Interviewer: A methionine lies among the helices of this site, with acidic side chains nearby. The target is a DUF2489 domain-containing protein from Betaproteobacteria, and the binder is an antibody Fv, numbered sequentially along each chain.

The target sequence is MSLDDFLKWLPPILVVLGWIVVNWQNDKRELRKEARTLIDAAKKSVGEIAVKAVNYHVDGQHGLAFEIKAGLDALEIECERLPFFVVKNSPLMGAHVAFSDAVTGGDFEATAPAKKAPNSPEVATILRTRTEMLAELERVFRVHYLGRGGSRHPWG

The starting antibody is VH: EVQLVESGGGLVQPGGSLRLSCATSGYSFHLNYFHWMRQAPGKGLEWVAGINDTTGETSHNQRFMDRFTISVDKSTSTAYMQMNSLRAEDTAVYYCARSRTYRRTPSSGIFFVWGQGTLVTVSS VL: DIQMTQSPSSLSASVGDRVTITCRASQDIGIGLNWYQQKPGKAPKLLIYYAYYLRSGVPSRFSGSGSGTDYTLTISSLQPEDFATYYCQQSGTDSPTFGQGTKVEIK

A model of the two together, with the target as the first chain:
């Protein structure tokens, strides 16, 4: 192949390579959007569970027990769709366990649960673990879906 | 509030058998594993065995040559450990504990709830 | 099996002292390290799990840190009720193992 033949084909080859790069960048953008949606759904679930848990423990709304349990199960399923939740001893797994323990701790579903004060250690632990879970979900998005590392294999 | 009550300990001759029981009272959200730990007098803690009360899957400390068999009765939320061919070195306080099931991984071996223990003495 | 080595084996301290107990795993267990307190004649009590999460109801003077193979339990200001034996325990494998314990005694 002569140099002249190579140069005749170089412009169309570069155009095709350009289309490939654009498609790759679009795929990365779509994966990031899906991850954002999953993380926002999980954060909403965490917030809703925490509100129900406070109403359960502080206001004595003990009829919320099934909703709290179903919410925790749904949250686990949502988190399992994130690639780093299933990694053994991951920080996200730890945050999820801590939140679940706080919400269902104490006299949860005891025969005669006592109302807790809003400033009780139990309520403080629920609110702290909620905040930690929300922060960990954002860290997962930031580390794995923003920048170079997060845009390649977001789903394990 | 979750509480665990162990029973079945006592004095037994070498070569004898005992069956330990661990009954759960109260709610146990995702506390799907029962575990047995033991502590010889003046010694540290040692994990003996565990069972998932939902799947029936068991795990055993390999140091105990299958002399100890763990089982569960889901309807009564009670775990059992059958101890056979007992030896003097098996003398210990046996604790029941429960852990949560998250992804069925080894990291789910966090012992959130403990019983008060039952003493097993193996002596002639 | 993963060997867990605690240091020191025992220590004497006064009320108000800062106490530090270390635990080393024979291999990487990530954050799969838990801390228990045991008083004489009583069952162990979970203090900290996943290296640094404080169990509900445990005083904030207890804290944990570390990852990989090296972990630390810290009591920022020792109280009379803190004199006990402390155990680390790994949950990074299917076969949990405990450290040998650290006895914290009154000086």
């Amino acid at each position: 192949m002569s140099l002249d033949d190579f140069l005749k084909w170089l412009p169309p080859i570069l155009v095709v390579l350009g289309w490939i790069v654009v498609n790759w960048q679009n795929d990365k953008r779509e994966l990031r959007k899906e991850a954002r949606t999953l993380i926002d759904a999980a954060k909403k679930s965490v917030g809703e569970i925490a509100v129900k848990a406070v109403n359960y423990h502080v206001d004595g709304q003990h009829g919320l027990a099934f909703e709290i349990k179903a919410g925790l199960d749904a949250l686990e399923i949502e988190c399992e769709r994130l690639p780093f939740f299933v990694v053994k001893n991951s920080p996200l797994m730890g945050a999820h366990v801590a939140f679940s323990d706080a919400v269902t701790g104490g006299d949860f579903e005891a025969t005669a649960p006592a109302k807790k004060a809003p400033n009780s250690p139990e309520v403080a632990t629920i609110l702290r673990t909620r905040t930690e879970m929300l922060a960990e979900l954002e860290r997962v998005f930031r580390v794995h879906y923003l920048g170079r590392g997060g845009s390649r294999h977001p789903w394990g | 509030e979750v509480q665990l009550v162990e029973s079945g300990g006592g004095l037994v001759q070498p070569g004898g058998s005992l069956r330990l029981s661990c009954a759960t009272s109260g709610y146990s959200f995702h506390l799907n594993y029962f575990h047995w730990m033991r502590q010889a007098p003046g010694k540290g803690l040692e994990w003996v065995a565990g069972i998932n009360d939902t799947t029936g899957e068991t795990s055993h400390n390999q140091r105990f040559m299958d002399r100890f068999t763990i089982s569960v009765d889901k309807s009564t939320s009670t775990a059992y450990m059958q101890m056979n061919s007992l030896r003097a070195e098996d003398t210990a306080v046996y604790y029941c504990a429960r852990s949560r099931t998250y992804r069925r991984t080894p990291s789910s071996g966090i012992f959130f709830v403990w019983g008060q223990g039952t003493l097993v003495t193996v002596s002639s | 099996d993963i060997q867990m080595t605690q240091s020191p084996s025992s220590l004497s301290a006064s009320v108000g002292d800062r106490v530090t107990i270390t635990c080393r795993a024979s291999q990487d267990i990530g954050i799969g390290l838990n801390w228990y307190q045991q008083k004489p004649g009583k069952a162990p009590k979970l203090l900290i799990y996943y290296a640094y999460y404080l169990r509900s109801g445990v005083p904030s003077r207890f804290s944990g840190s570390g990852s990989g193979t090296d972990y630390t339990l810290t009591i920022s200001s020792l109280q009379p009720e803190d004199f006990a034996t402390y155990y680390c325990q790994q949950s990074g494998t299917d076969s949990p193992t405990f450290g040998q314990g650290t006895k914290v005694e009154i000086k």

How does it sit against that methionine?

Designer: Target Met93 lies against heavy-chain Tyr102, while other loops reach the surrounding helices and the target loop bearing Lys88 and Asn89. Every structure and binding outcome here is computed, and none is measured.

Interviewer: Would heavy-chain S107G disrupt binding?

Designer: No, predicted binding looks undisturbed. Ser107, in CDR-H3, only grazes target Lys88, so there may be little to lose, though the glycine variant's pose is uncertain. We keep serine.

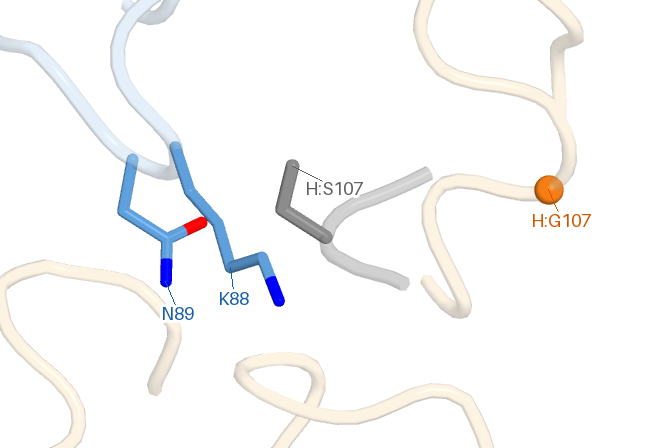
Heavy-chain S107G, overlaid on the earlier pose near target Lys88 and Asn89, with the old side chain gray, the new orange and target residues blue. Each close-up shows one of several predicted models, with close polar atoms joined by dashes; a bond that most other predictions lack is treated as absent in the text.

Interviewer: I'm worried heavy-chain H30K might wreck binding. Should I be?

Designer: No, it is predicted to enhance it. In CDR-H1, His30 hydrogen-bonds to target Asp73, whereas lysine forms salt bridges with both Asp73 and Glu76. A longer, positive side chain seems to suit this acidic pair, although heavy-chain Phe112 loses contact with target Val97. This becomes the working design.

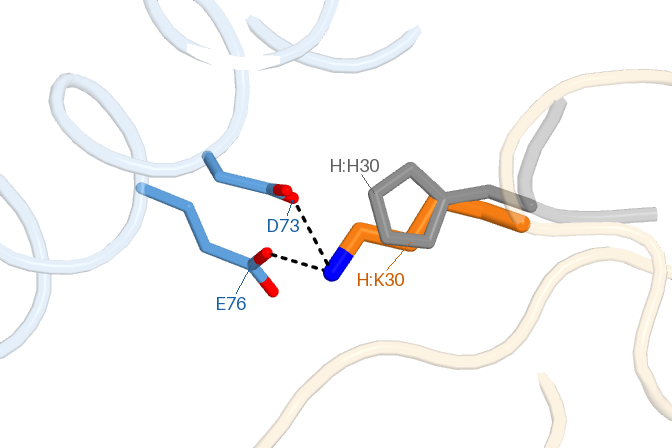
Heavy-chain H30K beside target Asp73 and Glu76.

Interviewer: Would the heavy-chain R103H variant bind better or worse than the working design?

Designer: Neither; it is predicted to be about the same. Arg103, in CDR-H3, packs against target Glu76 and Glu80, with a backbone hydrogen bond to the first and a salt bridge to the second. Histidine only brushes Glu76, so the contacts don't explain the tolerance. Arginine stays.

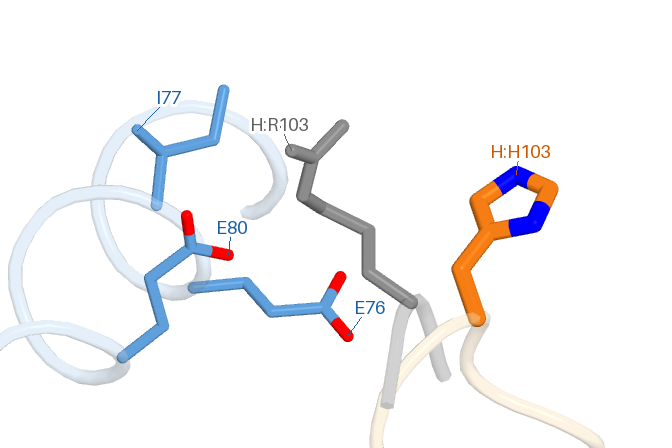
Heavy-chain R103H with target Glu76, Ile77 and Glu80.

Interviewer: Would light-chain I29N disrupt binding?

Designer: Yes, predicted binding is far worse. Ile29 hardly reaches target Asn89, and the variant has no reliable pose. This position often anchors CDR-L1 in the antibody's core, so a polar replacement may unsettle the loop. We keep isoleucine.

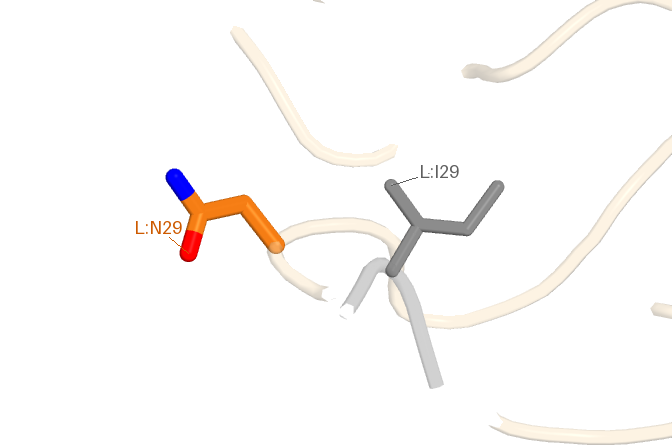
Light-chain I29N overlaid on the earlier pose, with no target residue close enough to draw.

Interviewer: Should I worry about light-chain G32D?

Designer: Yes, binding is predicted to worsen. Gly32, also in CDR-L1, skims target Asn89, and with aspartate the complex cannot be placed confidently. Added bulk and charge may fit poorly there, but that is inference. Glycine remains.

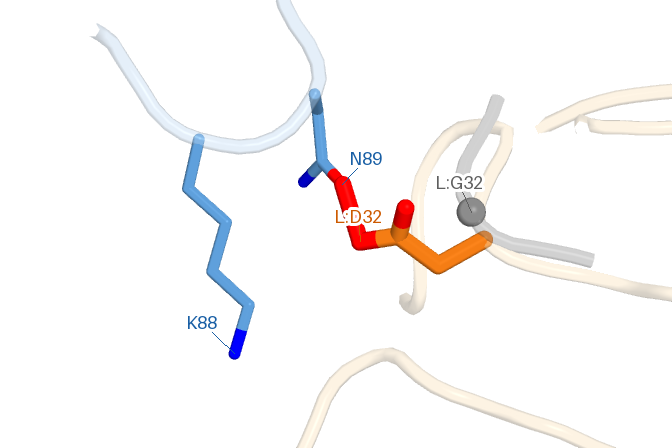
Light-chain G32D near target Lys88 and Asn89.

Interviewer: Would heavy-chain Y102L with light-chain Y50D bind better or worse?

Designer: Far worse, by prediction. Heavy-chain Tyr102, in CDR-H3, rests on target Glu76, Met93, His96 and Val97. Light-chain Tyr50, in CDR-L2, covers target Asn89, Met93, Gly94 and Val97. Both rings leave a largely nonpolar patch, and no dependable pose emerges. This variant cannot divide the blame, and we take neither mutation.

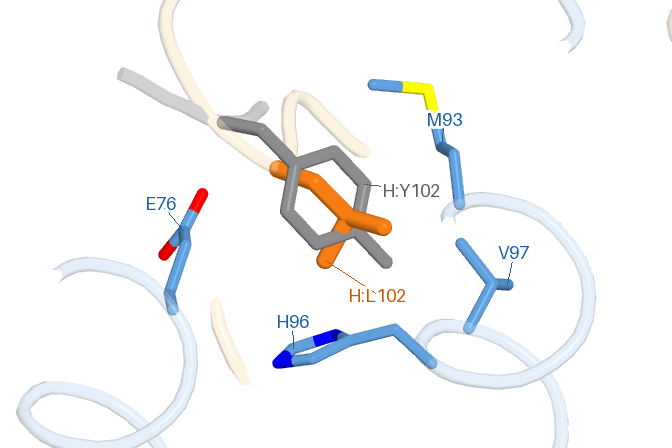
Heavy-chain Y102L with target Glu76, Met93, His96 and Val97.

Interviewer: Does light-chain Y53F disrupt binding?

Designer: No, it looks undisturbed in the model. This CDR-L2 ring lies on target Gly94 and Ala98, and phenylalanine keeps both and adds Ala95. Light-chain Gly92 also gains a backbone hydrogen bond to target Lys88. The hydroxyl seems dispensable, but with no overall gain, tyrosine stays.

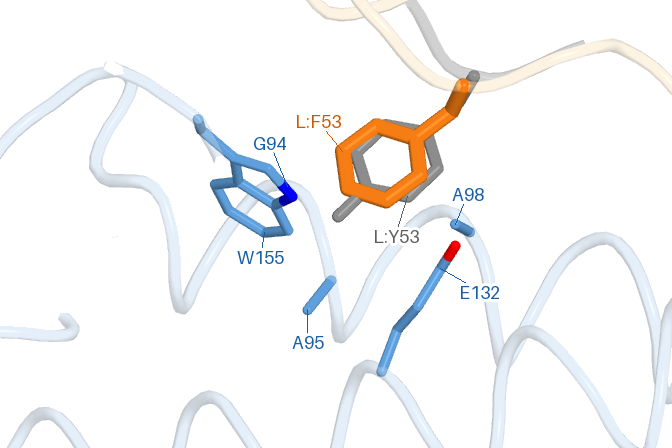
Light-chain Y53F with target Gly94, Ala95, Ala98, Glu132 and Trp155.

Interviewer: I'm uneasy about heavy-chain Y102F with light-chain Y50D. Should I be?

Designer: Yes, binding is predicted to worsen. Both tyrosines normally cover target Met93 and Val97, and the pose is again uncertain even with a ring at heavy-chain 102. Suspicion falls on the shared Y50D, which would put charge against nonpolar surface, though it is never tested alone. We discard both.

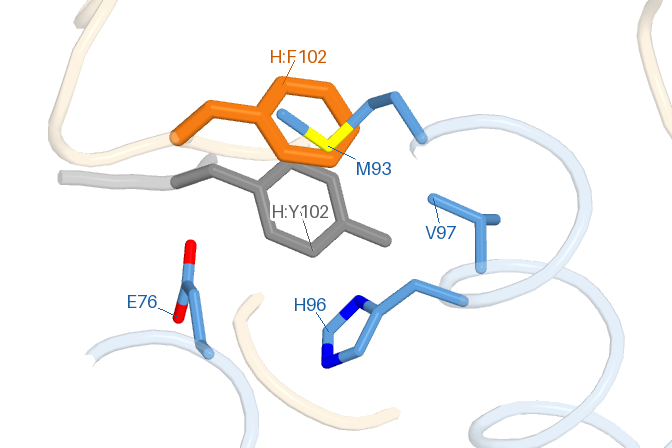
Heavy-chain Y102F with target Glu76, Met93, His96 and Val97.

Interviewer: Would heavy-chain T105V bind better or worse than the working design?

Designer: Better, the prediction says. Thr105, in CDR-H3, makes only glancing contact with target Val86, Lys88 and Met93, while valine packs against Met93. Trading a hydroxyl for a methyl preserves the shape and probably suits the greasy methionine. We carry it forward.

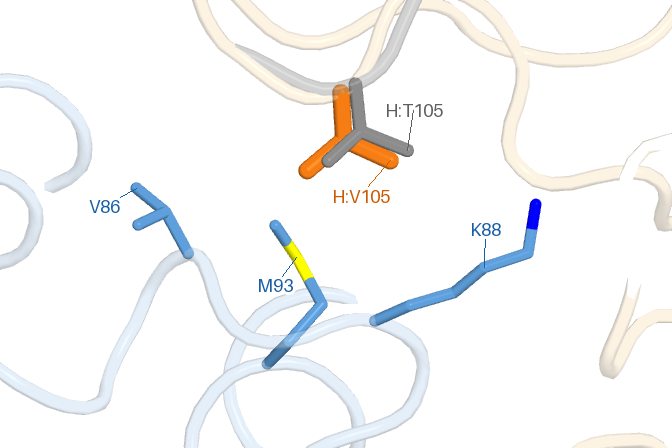
Heavy-chain T105V with target Val86, Lys88 and Met93.

Interviewer: Would heavy-chain Y102L with light-chain T93S disrupt binding?

Designer: No, the pair enhances predicted binding. Leucine keeps target Glu76, Met93 and Val97, and trades His96 for Phe85. In CDR-L3, Ser93 makes a backbone hydrogen bond to target Lys88, which threonine scarcely contacts. Heavy-chain Val105 gains target Val86, while heavy-chain Arg103 loses packing on target Glu80. Neither mutation earns separate credit, but leucine evidently can fit, which further implicates light-chain Y50D. Both join the working design.

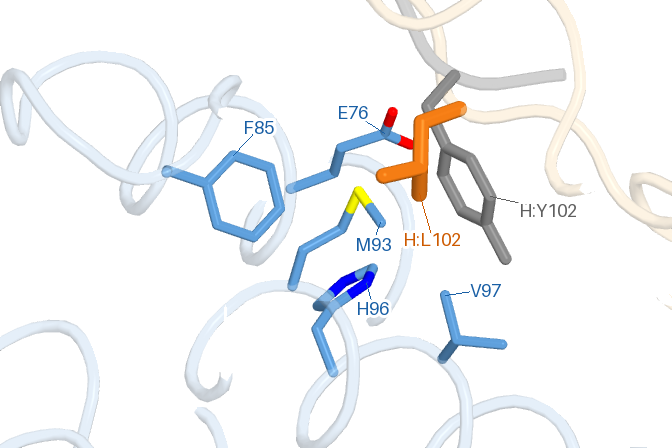
Heavy-chain Y102L with target Glu76, Phe85, Met93, His96 and Val97.

Interviewer: Might heavy-chain R103P wreck binding?

Designer: It is predicted to weaken it. Proline packs on target Glu80 but gives up arginine's salt bridge there and its contacts with Glu76 and Ile77. Heavy-chain Tyr27, Phe29 and Leu102 each lose a contact too. Since histidine is tolerated without the bridge, proline's constrained backbone is the likelier problem. We keep arginine.

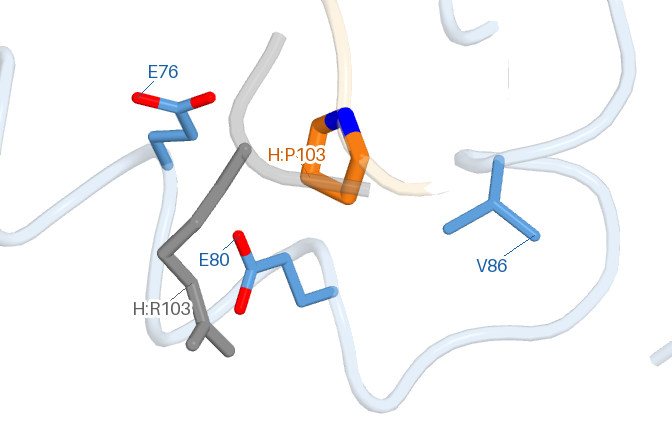
Heavy-chain R103P near target Glu76, Glu80 and Val86, with the old binder overlaid on the new pose.

Interviewer: Would light-chain Y52F bind better or worse?

Designer: About the same, as modelled. Neither ring at this CDR-L2 position holds a steady target contact, so the hydroxyl probably has little to do. Tyrosine stays.

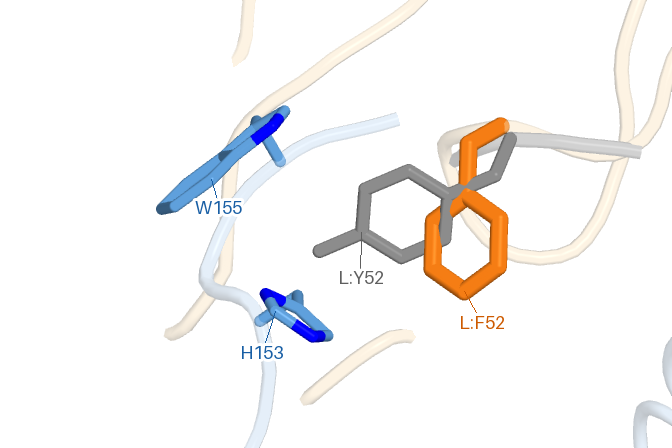
Light-chain Y52F with target His153 and Trp155.

Interviewer: Would heavy-chain F29D disrupt binding?

Designer: Yes, predicted binding drops. Phe29, in CDR-H1, nestles against target Lys69, Leu72 and Thr104, whereas aspartate finds no lasting contact, and packing shifts around target Met93 and Val97. A short acid probably cannot cover that surface and may be repelled by target Asp73. We reject it.

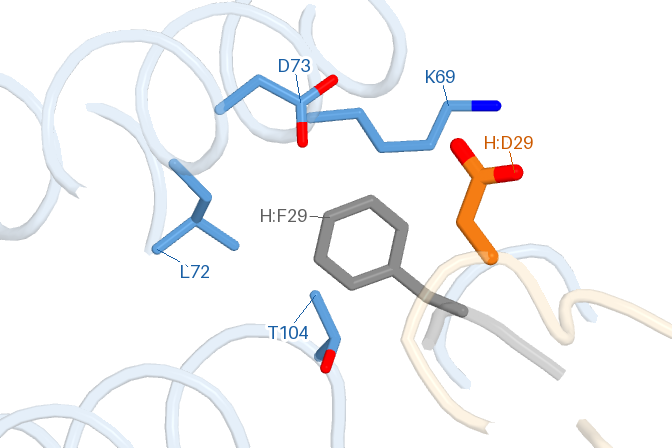
Heavy-chain F29D with target Lys69, Leu72, Asp73 and Thr104.

Interviewer: Should heavy-chain F29Y with light-chain Y52K worry me?

Designer: No, they are expected to enhance binding. Tyr29 retains phenylalanine's packing and adds hydrogen bonds to target Asp73, including its backbone. Lys52 forms a salt bridge with target Glu132, where tyrosine has no stable partner. Heavy-chain Leu102 loses target Phe85. Either mutation could supply the gain, and both go forward.

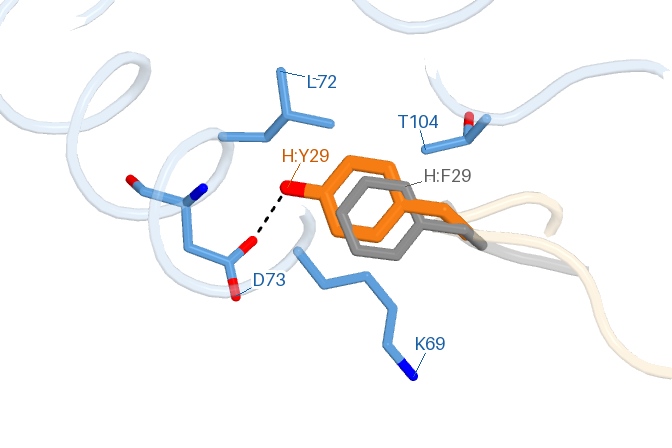
Heavy-chain F29Y with target Lys69, Leu72, Asp73 and Thr104.

Interviewer: Would heavy-chain R100Y bind better or worse?

Designer: Neither; the prediction is about level. In CDR-H3, Arg100 forms a salt bridge with target Asp101. Tyrosine instead packs on target Val97 and Ser100 and hydrogen-bonds to that serine, while heavy-chain Arg104 loses its bridge to target Glu80. The gains may offset the losses. Arginine stays.

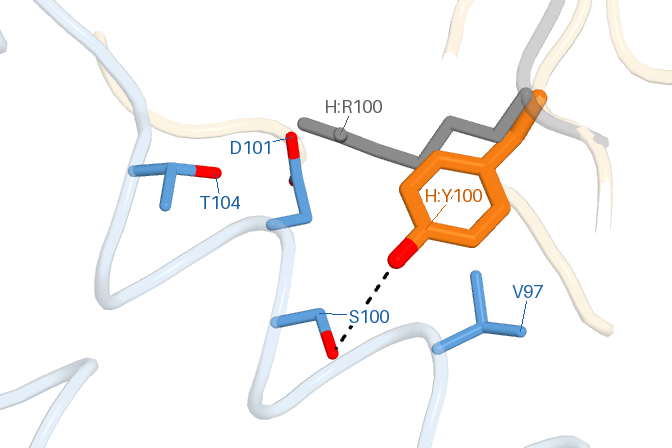
Heavy-chain R100Y with target Val97, Ser100, Asp101 and Thr104.

Interviewer: Would heavy-chain S108T disrupt binding?

Designer: No, it improves predicted binding. Ser108, in CDR-H3, has no consistent target contact, and threonine merely brushes target Lys88 and Val97. Heavy-chain Val105 even loses its packing on target Val86 and Met93, so the contacts don't explain the gain. We keep it.

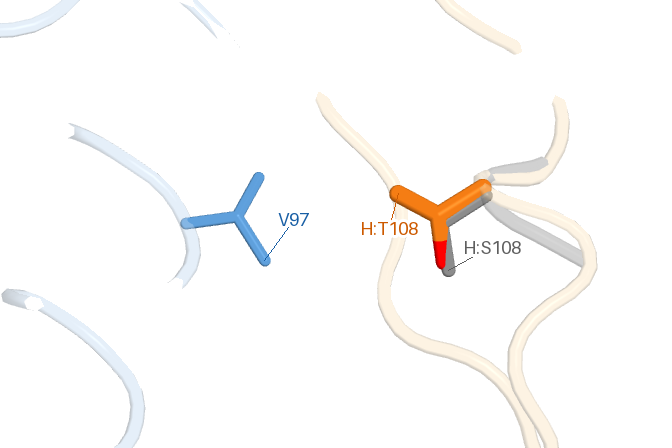
Heavy-chain S108T beside target Val97.

Interviewer: Which design is best overall?

Designer: That one, with heavy-chain F29Y, H30K, Y102L, T105V and S108T, and light-chain Y52K and T93S. It is predicted to bind far better than the start, with a confidently modelled interface.

Its sequence is VH: EVQLVESGGGLVQPGGSLRLSCATSGYSYKLNYFHWMRQAPGKGLEWVAGINDTTGETSHNQRFMDRFTISVDKSTSTAYMQMNSLRAEDTAVYYCARSRTLRRVPSTGIFFVWGQGTLVTVSS VL: DIQMTQSPSSLSASVGDRVTITCRASQDIGIGLNWYQQKPGKAPKLLIYYAKYLRSGVPSRFSGSGSGTDYTLTISSLQPEDFATYYCQQSGSDSPTFGQGTKVEIK

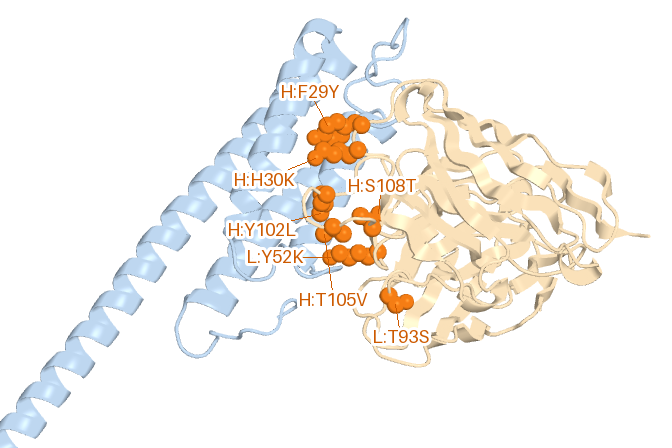
The final complex, with the target pale blue, the binder pale orange and side chains that differ from the start as orange spheres.

Interviewer: What does this target want from a binder?

Designer: The predictions favor nonpolar packing bordered by positive charge. Heavy-chain Leu102 and light-chain Tyr50 and Tyr53 cover the target helix from Met93 to Ala98, and valine beats threonine at heavy-chain 105. Heavy-chain 29 suits an aromatic ring against target Lys69 and Leu72, with tyrosine also reaching Asp73.

Among the target's acids, Asp73 and Glu76 pair with heavy-chain Lys30, Glu80 with heavy-chain Arg103 and Arg104, Asp101 with heavy-chain Arg100 and light-chain Arg55, and Glu132 with light-chain Lys52. Not every bridge seems essential, since heavy-chain 100 tolerates tyrosine and 103 histidine. Target Lys88 and Asn89 take backbone hydrogen bonds from CDR-L3, whose Asp94 also pairs with the lysine.

The predictions disfavor aspartate at heavy-chain 29, light-chain 32 and probably light-chain 50, as well as proline at heavy-chain 103 and asparagine in place of light-chain Ile29.